The target, a helix-turn-helix domain-containing protein from Rhodobacterales, poses a problem of mixed chemistry: its site sets leucines and aromatic rings among charged side chains. A 93-residue helical minibinder has to accommodate both. All structures and binding outcomes here are computed, not measured.

Target sequence: MNKPANTDRARPFLDIAERIQWHRQIVGLTQKQYAQSILTKRSAFSLWEAGTHRLSLNGALAIHRKYGLTLDFLYLGDSDALPMTLRNAWLEDHPAYPVRAIQPDEIKHGGGDSRS

Starting binder: SLKEEDKEVLLGFSANHLYRLLDFQREDLHYLQAKGKASPEEVKKEQKKIDEAEELVVKLRKIPDSDKEEVKKLKEKIIKAIQERDKVIEKLQ

Predicted complex (target, then binder):
């Protein structure tokens, strides 16, 4: 399920935050436990997950080092290079939105978009 | 300084990914200026450093992949510039 672009000016990094929170829920940890597992201050992690602060490069590297999430996924939402199990879980939780009901004329114009 | 594992990850970045990280830092500086946390002078100074790193990304795109040492050397310069700006941005927040 693809989300609309984030327009929340109070939380400008919500897309990044959503991916971090999703993964924390996958591994079943609290914010404190997750932050500890990547050797990061809980206060910094909480701000990242709130979407008010951009994930720092050091934070992204720590997550990658501990859990194998790619930086392309964390920053840009590109799941193509994730380990297969994580990629499948992410795509299962974020299927494409149903855009229209009726017929497969989306091949012709607005139905499908080509990608990766 | 960089941990060895982190250096290897960062060297795996494409030129396009490095460019987008620089673009994110440009957005961060504008945001901090709008919030009154960075002066226009600080933002201009840091943006000049971002511009210099973007020029290195342009050079990186022109280097043949077979020149592995030159690619690595140039990526290391770009990554160092990104890390220096990341520290400045964190301090201003």
């Amino acid at each position: 399920m693809n989300k609309p672009a984030n327009t929340d000016r109070a939380r400008p990094f919500l897309d990044i935050a959503e991916r971090i929170q999703w993964h924390r829920q996958i591994v079943g940890l609290t914010q404190k436990q997750y932050a500890q597992s990547i050797l990061t201050k809980r206060s910094a992690f909480s701000l990242w997950e709130a979407g008010t602060h951009r994930l720092s490069l050091n934070g992204a590297l720590a997550i990658h080092r501990k859990y194998g999430l790619t930086l392309d996924f964390l920053y840009l939402g590109d799941s193509d290079a994730l380990p297969m199990t994580l990629r499948n879980a992410w795509l299962e939780d974020h299927p494409a939105y149903p855009v229209r009901a009726i017929q497969p004329d989306e091949i012709k114009h607005g139905g499908g978009d080509s990608r990766s | 300084s960089l941990k060895e594992e982190d250096k290897e990850v960062l060297l795996g970045f494409s030129a396009n990914h490095l460019y987008r990280l620089l673009d994110f830092q440009r957005e961060d500086l504008h945001y901090l200026q709008a919030k009154g946390k960075a002066s226009p002078e600080e933002v201009k100074k840091e943006q000049k450093k971002i511009d210099e790193a973007e020029e290195l990304v342009v050079k990186l795109r022109k280097i043949p992949d077979s020149d592995k040492e030159e690619v690595k050397k140039l990526k290391e310069k770009i990554i160092k510039a990104i890390q220096e700006r990341d520290k400045v941005i964190e301090k201003l927040q």

Each trial mutates the working design, initially this starting binder, and is compared with it. Mutations carry forward only when they improve predicted binding.

## Trial 1: positions 10 and 13

Problem: Is it correct that prolines in place of Leu10 and Phe13 give better predicted binding than the working design?

Solution: Incorrect; the variant underperforms, with no reliable pose. Leu10, in helix 1, had rested against target Leu57 and Leu61, and Phe13, in the following loop, against target Leu71. Proline may both shrink this hydrophobic surface and distort the backbone.

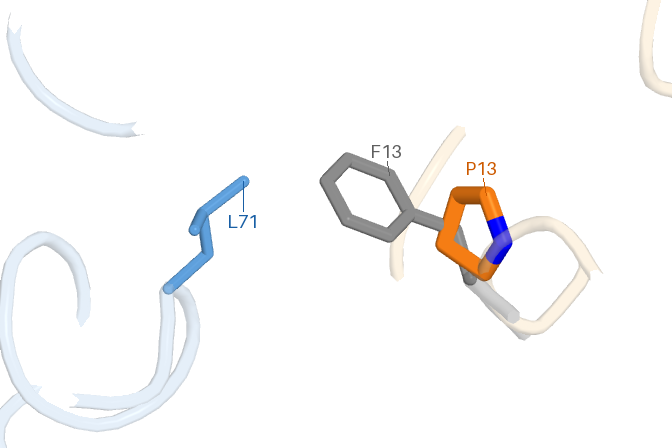
Proline in place of Phe13, overlaid on the earlier pose near target Leu71, with the old side chain gray, the new orange and target residues blue. In every panel, a dashed line is a polar contact in that particular model; only those that persist from model to model count as bonds in the text.

## Trial 2: positions 6 and 13

Problem: Are phenylalanine in place of Asp6 and isoleucine in place of Phe13 a predicted improvement or regression?

Solution: A regression, and the pose is uncertain. Asp6, in helix 1, had touched target Leu61 and formed a salt bridge with target Arg65. Phenylalanine cannot pair charges, though the change at 13 may also contribute.

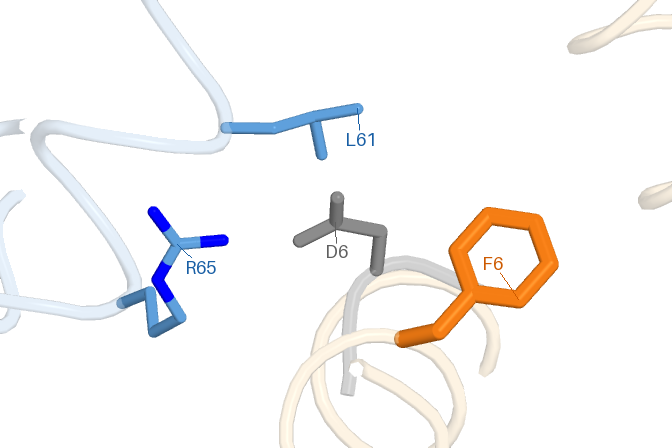
Phenylalanine in place of Asp6, near target Leu61 and Arg65.

## Trial 3: positions 9 and 83

Problem: What is the expected binding outcome of threonine in place of Val9 and asparagine in place of Gln83?

Solution: Probably improved binding, so both enter the working design. Threonine, in helix 1, keeps valine's packing against target Leu61 and His64 and adds a hydrogen bond to that histidine. Neither residue at 83, in helix 4, steadily touches the target, but the pose shifts and binder Asp86 reaches target Leu57. Either mutation could be responsible.

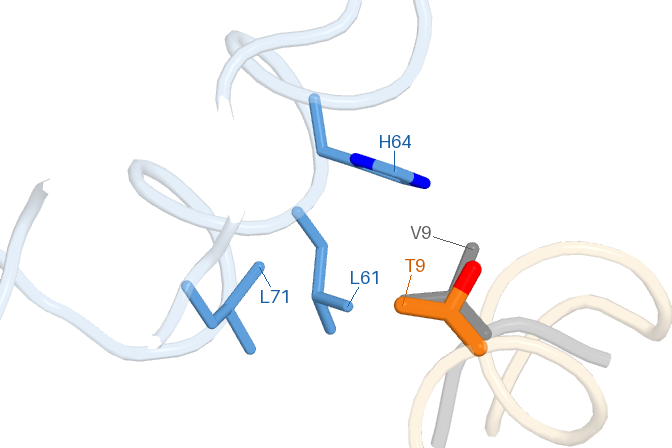
Threonine in place of Val9, with target Leu61, His64 and Leu71.

## Trial 4: positions 6 and 10

Problem: Say whether valine in place of Asp6 with tyrosine in place of Leu10 gains or loses predicted affinity.

Solution: It loses a great deal, and no dependable pose emerges. Valine cannot form the salt bridge to target Arg65, and tyrosine may be too bulky where leucine met target Leu61.

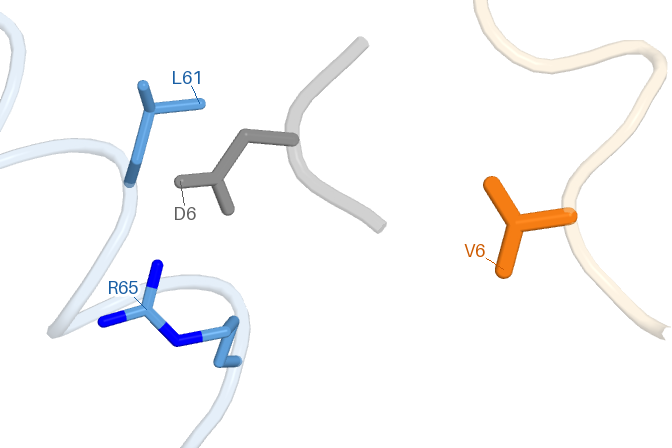
Valine in place of Asp6, overlaid on the earlier pose near target Leu61 and Arg65.

## Trial 5: position 13

Problem: Is methionine in place of Phe13 expected to enhance or reduce affinity?

Solution: It is expected to enhance it, and Met13 is kept. Both side chains lie against target Leu71, but the pose shifts. A flexible hydrophobic chain may settle there more easily than a rigid ring.

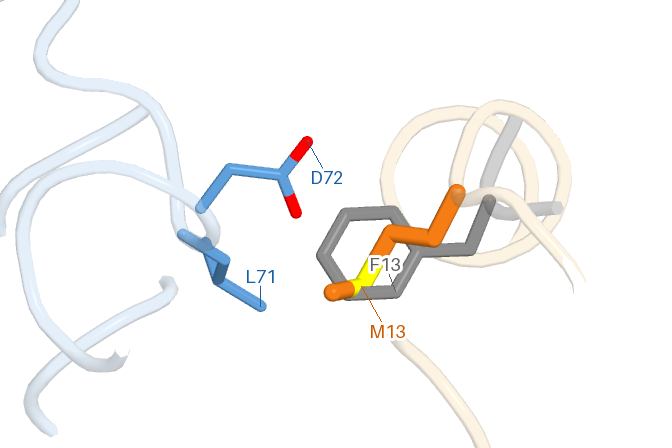
Methionine in place of Phe13, beside target Leu71 and Asp72.

## Trial 6: positions 5 and 13

Problem: Is it correct that tyrosines in place of Glu5 and Met13 outperform the working design in predicted binding?

Solution: Incorrect; they underperform. Tyr5, in helix 1, touches target Arg65 as glutamate did, but lacks its complementary charge. Tyr13 still meets target Leu71 and adds a hydrogen bond to its backbone. An extra bond does not guarantee a better design.

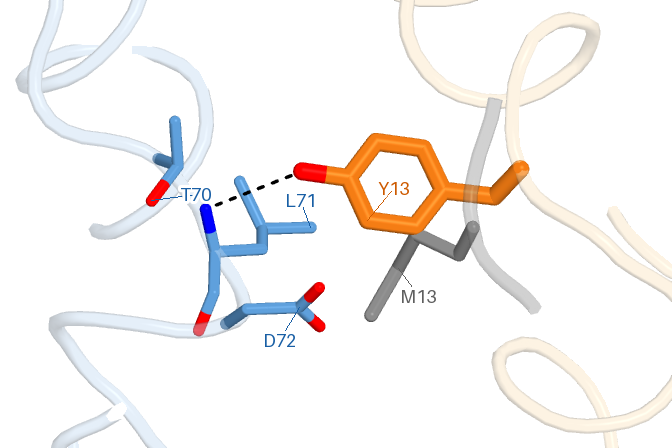
Tyrosine in place of Met13, with target Thr70, Leu71 and Asp72.

## Trial 7: position 13

Problem: Is asparagine in place of Met13 a predicted improvement or regression in binding?

Solution: A large regression, leaving no trustworthy pose. A short, polar amide is probably a poor substitute for methionine against the hydrocarbon side chain of target Leu71.

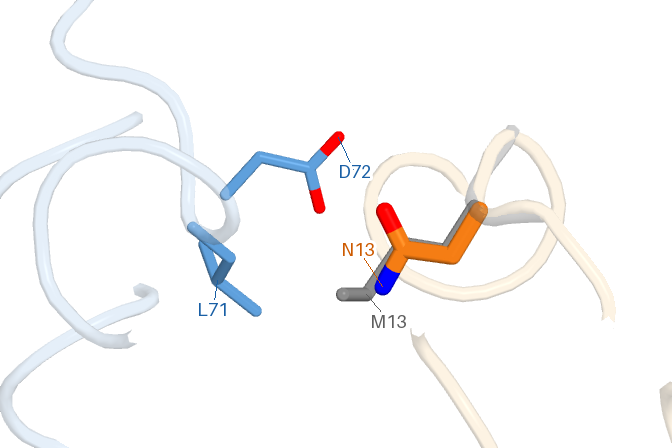
Asparagine in place of Met13, overlaid on the earlier pose near target Leu71 and Asp72.

## Trial 8: position 82

Problem: What binding outcome is expected from valine in place of Ile82?

Solution: Probably unchanged binding, so Ile82 stays. This helix 4 residue only grazes target Leu57, and the shorter valine makes no lasting contact. Little seems to depend on that touch.

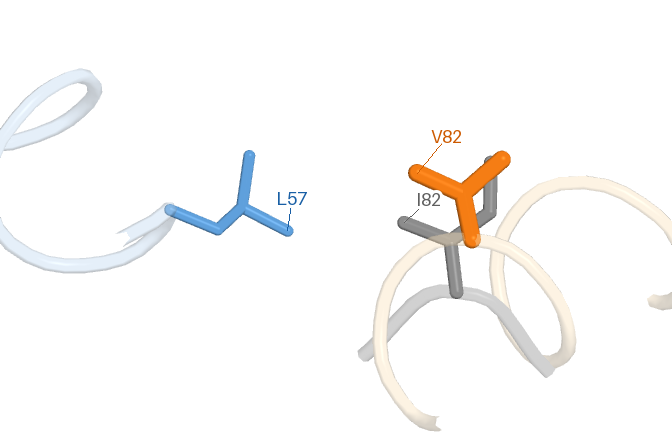
Valine in place of Ile82, near target Leu57.

## Trial 9: position 35

Problem: Does isoleucine in place of Lys35 gain or lose predicted affinity?

Solution: Neither; it is about the same, and Lys35 remains. Isoleucine removes a positive charge in helix 2 near target Arg11 but finds no steady partner. Any repulsion there appears minor.

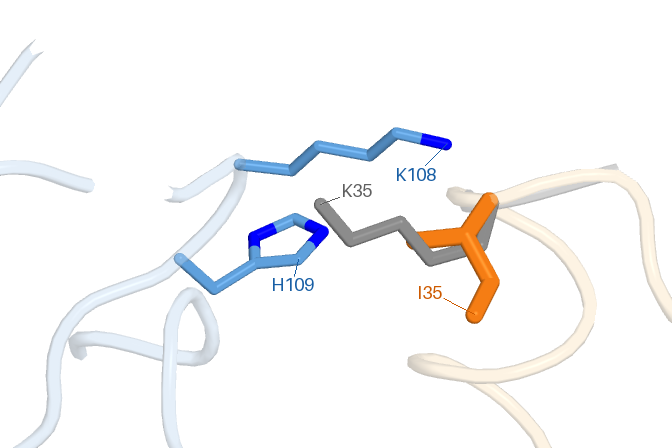
Isoleucine in place of Lys35, with target Lys108 and His109 and the old binder overlaid on the new pose.

## Trial 10: position 20

Problem: Is isoleucine in place of Arg20 expected to be affinity-enhancing or affinity-reducing?

Solution: Enhancing, by prediction, and it joins the working design. Arginine, in helix 2, lay against target Leu76. Isoleucine also reaches target Ile102, and these nonpolar neighbors plausibly prefer an uncharged partner. As the pose shifts, binder Glu27 pairs with target Arg54, while binder Asp86 leaves that arginine and hydrogen-bonds to the backbone of target Asn58.

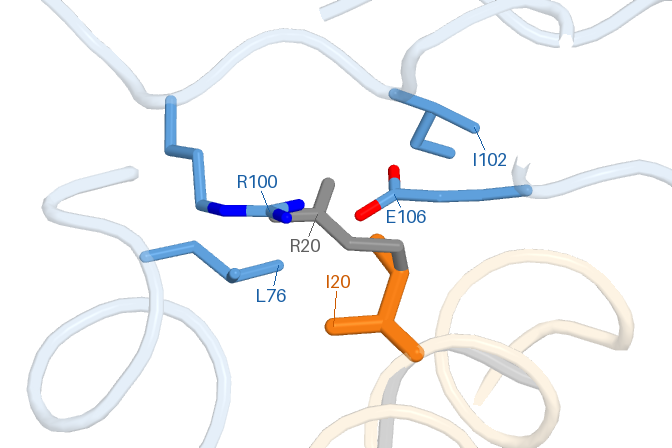
Isoleucine in place of Arg20, with target Leu76, Arg100, Ile102 and Glu106 and the old binder overlaid on the new pose.

## Trial 11: position 86

Problem: Is it correct that glutamine in place of Asp86 is predicted to outperform the working design?

Solution: Incorrect; it falls far behind. Aspartate, in helix 4, hydrogen-bonds to the backbone of target Leu57 and Asn58, a job suited to a short carboxylate. Glutamine keeps only the packing on Leu57. New contacts form elsewhere, but binder Leu10 loses target Leu57 and Leu61.

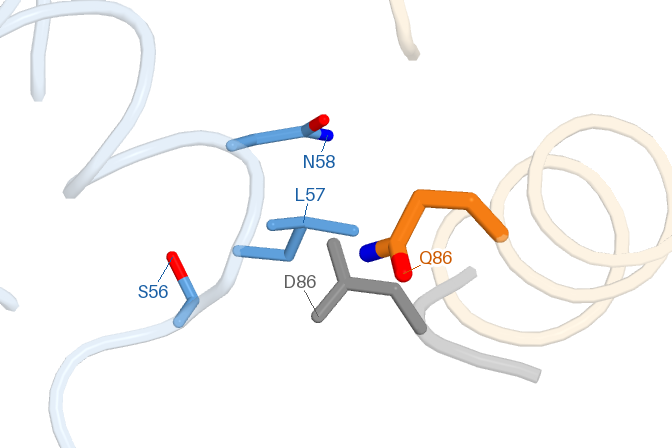
Glutamine in place of Asp86, with target Ser56, Leu57 and Asn58.

## Trial 12: positions 5 and 21

Problem: Are asparagine in place of Glu5 and tyrosine in place of Leu21 a predicted improvement or regression?

Solution: A large regression. Asn5 loses contact with target Arg65. Tyr21, in helix 2, keeps leucine's contact with target Tyr75 and adds target Leu57, but binder Asp86 loses its bond to the Leu57 backbone. Lost charge, added bulk or both could be at work.

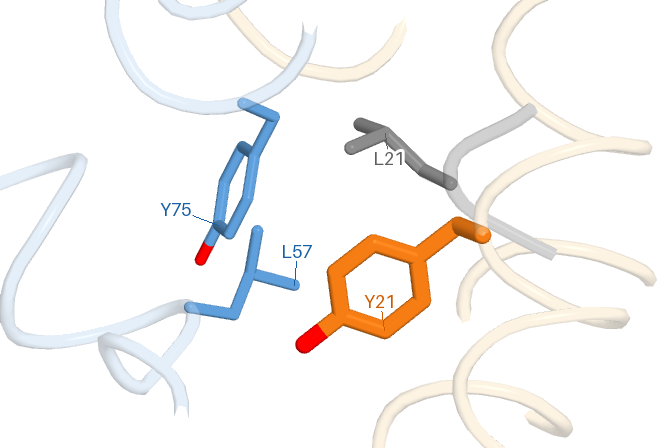
Tyrosine in place of Leu21, with target Leu57 and Tyr75.

## Trial 13: position 83

Problem: What is the expected binding outcome of glutamine in place of Asn83, restoring the starting residue?

Solution: Probably diminished binding. Either amide only brushes target Leu57, so direct contacts explain little. The pose shifts, and binder Asp86 loses its bond to the backbone of target Asn58, suggesting that Asn83 helps indirectly.

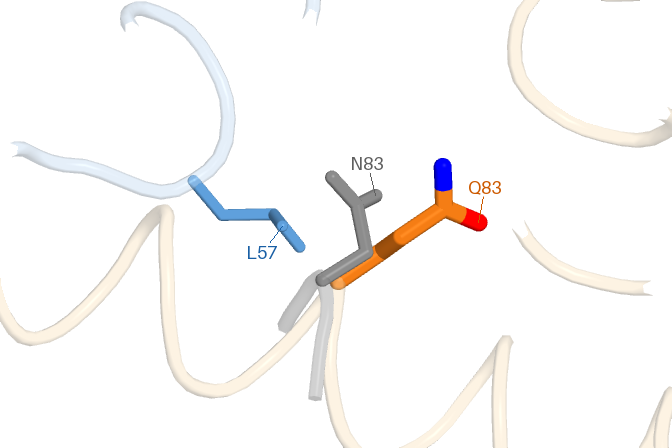
Glutamine in place of Asn83, near target Leu57.

## Trial 14: position 54

Problem: Say whether tryptophan in place of Glu54 gains or loses predicted affinity.

Solution: It loses affinity in the prediction. Glutamate, in helix 3, had no steady target partner, whereas tryptophan reaches target His109. The pose moves and binder Thr9 loses its hydrogen bond to target His64, so the new contact may disturb the main interface.

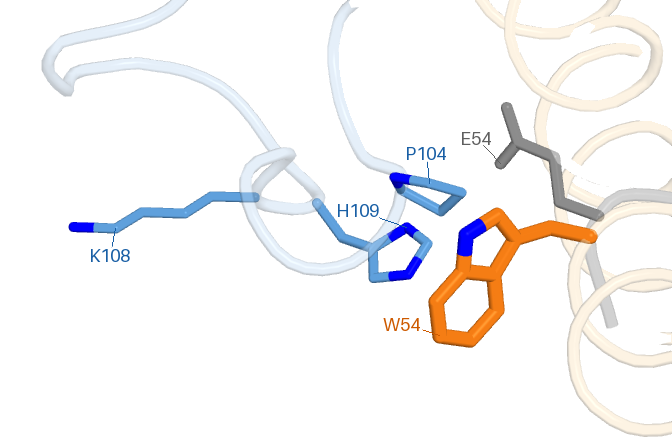
Tryptophan in place of Glu54, with target Pro104, Lys108 and His109.

## Trial 15: positions 13 and 20

Problem: Are glutamate in place of Met13 and leucine in place of Ile20 expected to enhance or reduce affinity?

Solution: They are expected to reduce it sharply. Glu13 still touches target Leu71, putting a charge against a nonpolar group, which is probably costly. Leu20 keeps target Leu76 but loses target Ile102. Binder Thr9 and Asp86 also lose hydrogen bonds.

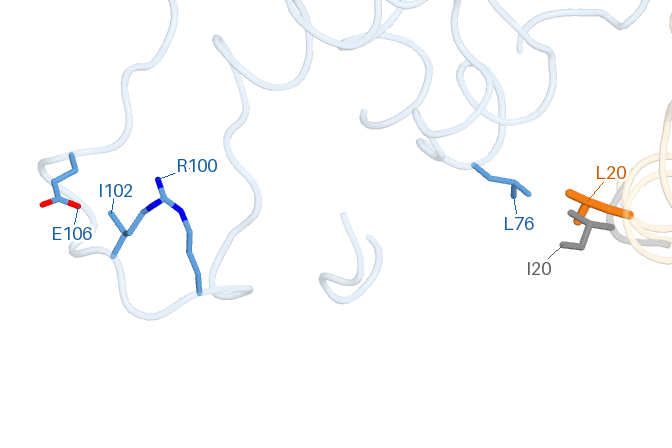
Leucine in place of Ile20, with target Leu76, Arg100, Ile102 and Glu106.

## Trial 16: position 5

Problem: Is it correct that leucine in place of Glu5 is predicted to bind better than the working design?

Solution: Incorrect; it underperforms badly, without a credible pose. Glu5 had rested against target Arg65. Tyrosine, asparagine and leucine all remove its negative charge and all appear in poorer variants, suggesting that the charge matters, though only leucine is tested alone.

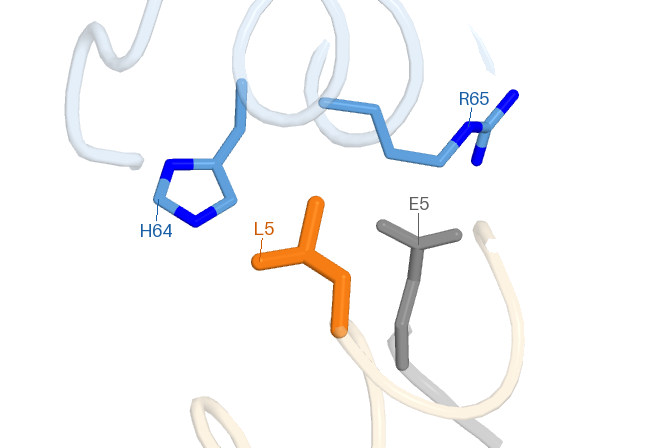
Leucine in place of Glu5, overlaid on the earlier pose near target His64 and Arg65.

## Trial 17: positions 10 and 86

Problem: Are phenylalanine in place of Leu10 and glutamine in place of Asp86 a predicted improvement or regression?

Solution: A large regression, with the pose unresolved. Gln86 was already costly alone, when it gave up aspartate's hydrogen bonds. Phenylalanine may crowd target Leu57 and Leu61, but its own effect cannot be separated.

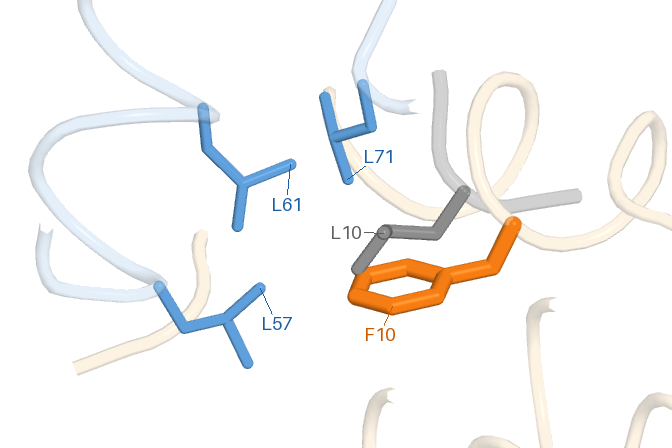
Phenylalanine in place of Leu10, with target Leu57, Leu61 and Leu71.

## Trial 18: positions 19 and 21

Problem: What binding outcome is expected from phenylalanine in place of Tyr19 and aspartate in place of Leu21?

Solution: Probably much weaker binding, and no pose is convincing. Tyr19, in helix 2, had touched target Glu106, and Leu21 target Tyr75. Setting a carboxylate against that ring seems likelier to hurt than removing Tyr19's hydroxyl, though neither is tested alone.

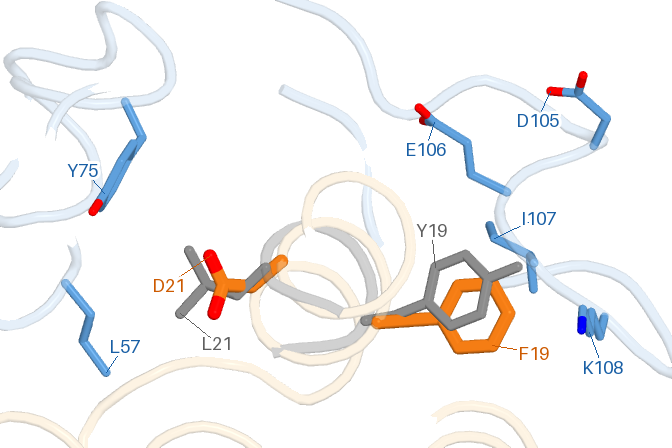
Phenylalanine in place of Tyr19 and aspartate in place of Leu21, overlaid on the earlier pose with target Leu57, Tyr75 and Asp105 through Lys108.

## Trial 19: positions 17 and 19

Problem: Does lysine in place of His17 with leucine in place of Tyr19 gain or lose predicted affinity?

Solution: It gains, and both are kept. In helix 2, lysine replaces histidine's hydrogen bond to target Asp72 with a salt bridge and still touches target Leu76. Leu19 gives up target Glu106. In the shifted pose, binder Thr9 loses its bond to target His64 and binder Met13 leaves target Leu71. The charge pair is a plausible explanation, but either mutation may contribute.

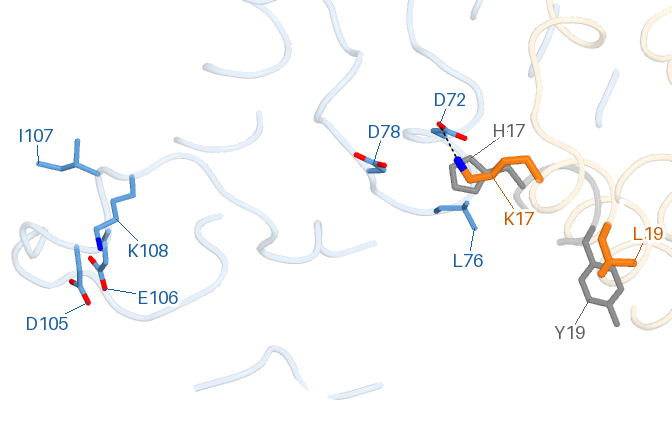
Lysine in place of His17 and leucine in place of Tyr19, with target Asp72, Leu76, Asp78 and Asp105 through Lys108.

## What the predictions favor

The best design comes from trial 19 and carries Thr9, Met13, Lys17, Leu19, Ile20 and Asn83. It is predicted to bind far better than the start, with a confidently modelled interface.

Final binder: SLKEEDKETLLGMSANKLLILLDFQREDLHYLQAKGKASPEEVKKEQKKIDEAEELVVKLRKIPDSDKEEVKKLKEKIIKAINERDKVIEKLQ

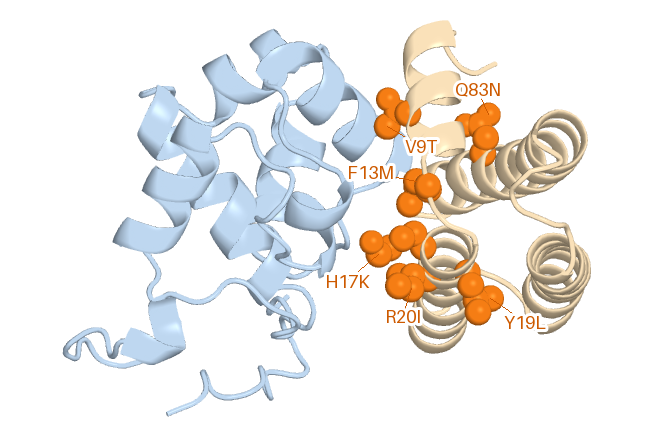
The final complex, with the target pale blue, the binder pale orange and side chains that differ from the start as orange spheres.

The predictions favor medium-sized hydrophobic side chains against the target's nonpolar surface: binder Leu10 on Leu57 and Leu61, binder Ile20 on Leu76, and binder Leu21 on Tyr75. Binder Thr9 fits against target Leu61 and His64. Methionine is preferred at binder position 13, although its contact with target Leu71 does not persist.

Around these, they favor complementary charges: acids at binder positions 5 and 6 for target Arg65, and lysine at 17 for target Asp72. Binder Glu27 and Asp28 pair with target Arg54, and binder Phe24 covers Arg54 and Tyr75, though these three positions are untested. Binder Asp86 holds the backbone of target Leu57 and Asn58, apparently helped by binder Asn83.

The changes to avoid, on these predictions, are removing the acid at binder position 5 or 86, placing a small polar residue at 13 and adding tryptophan at 54. Paired mutations also caution against neutralizing position 6, putting proline or a ring at 10, and adding charge or bulk at 13 or 21.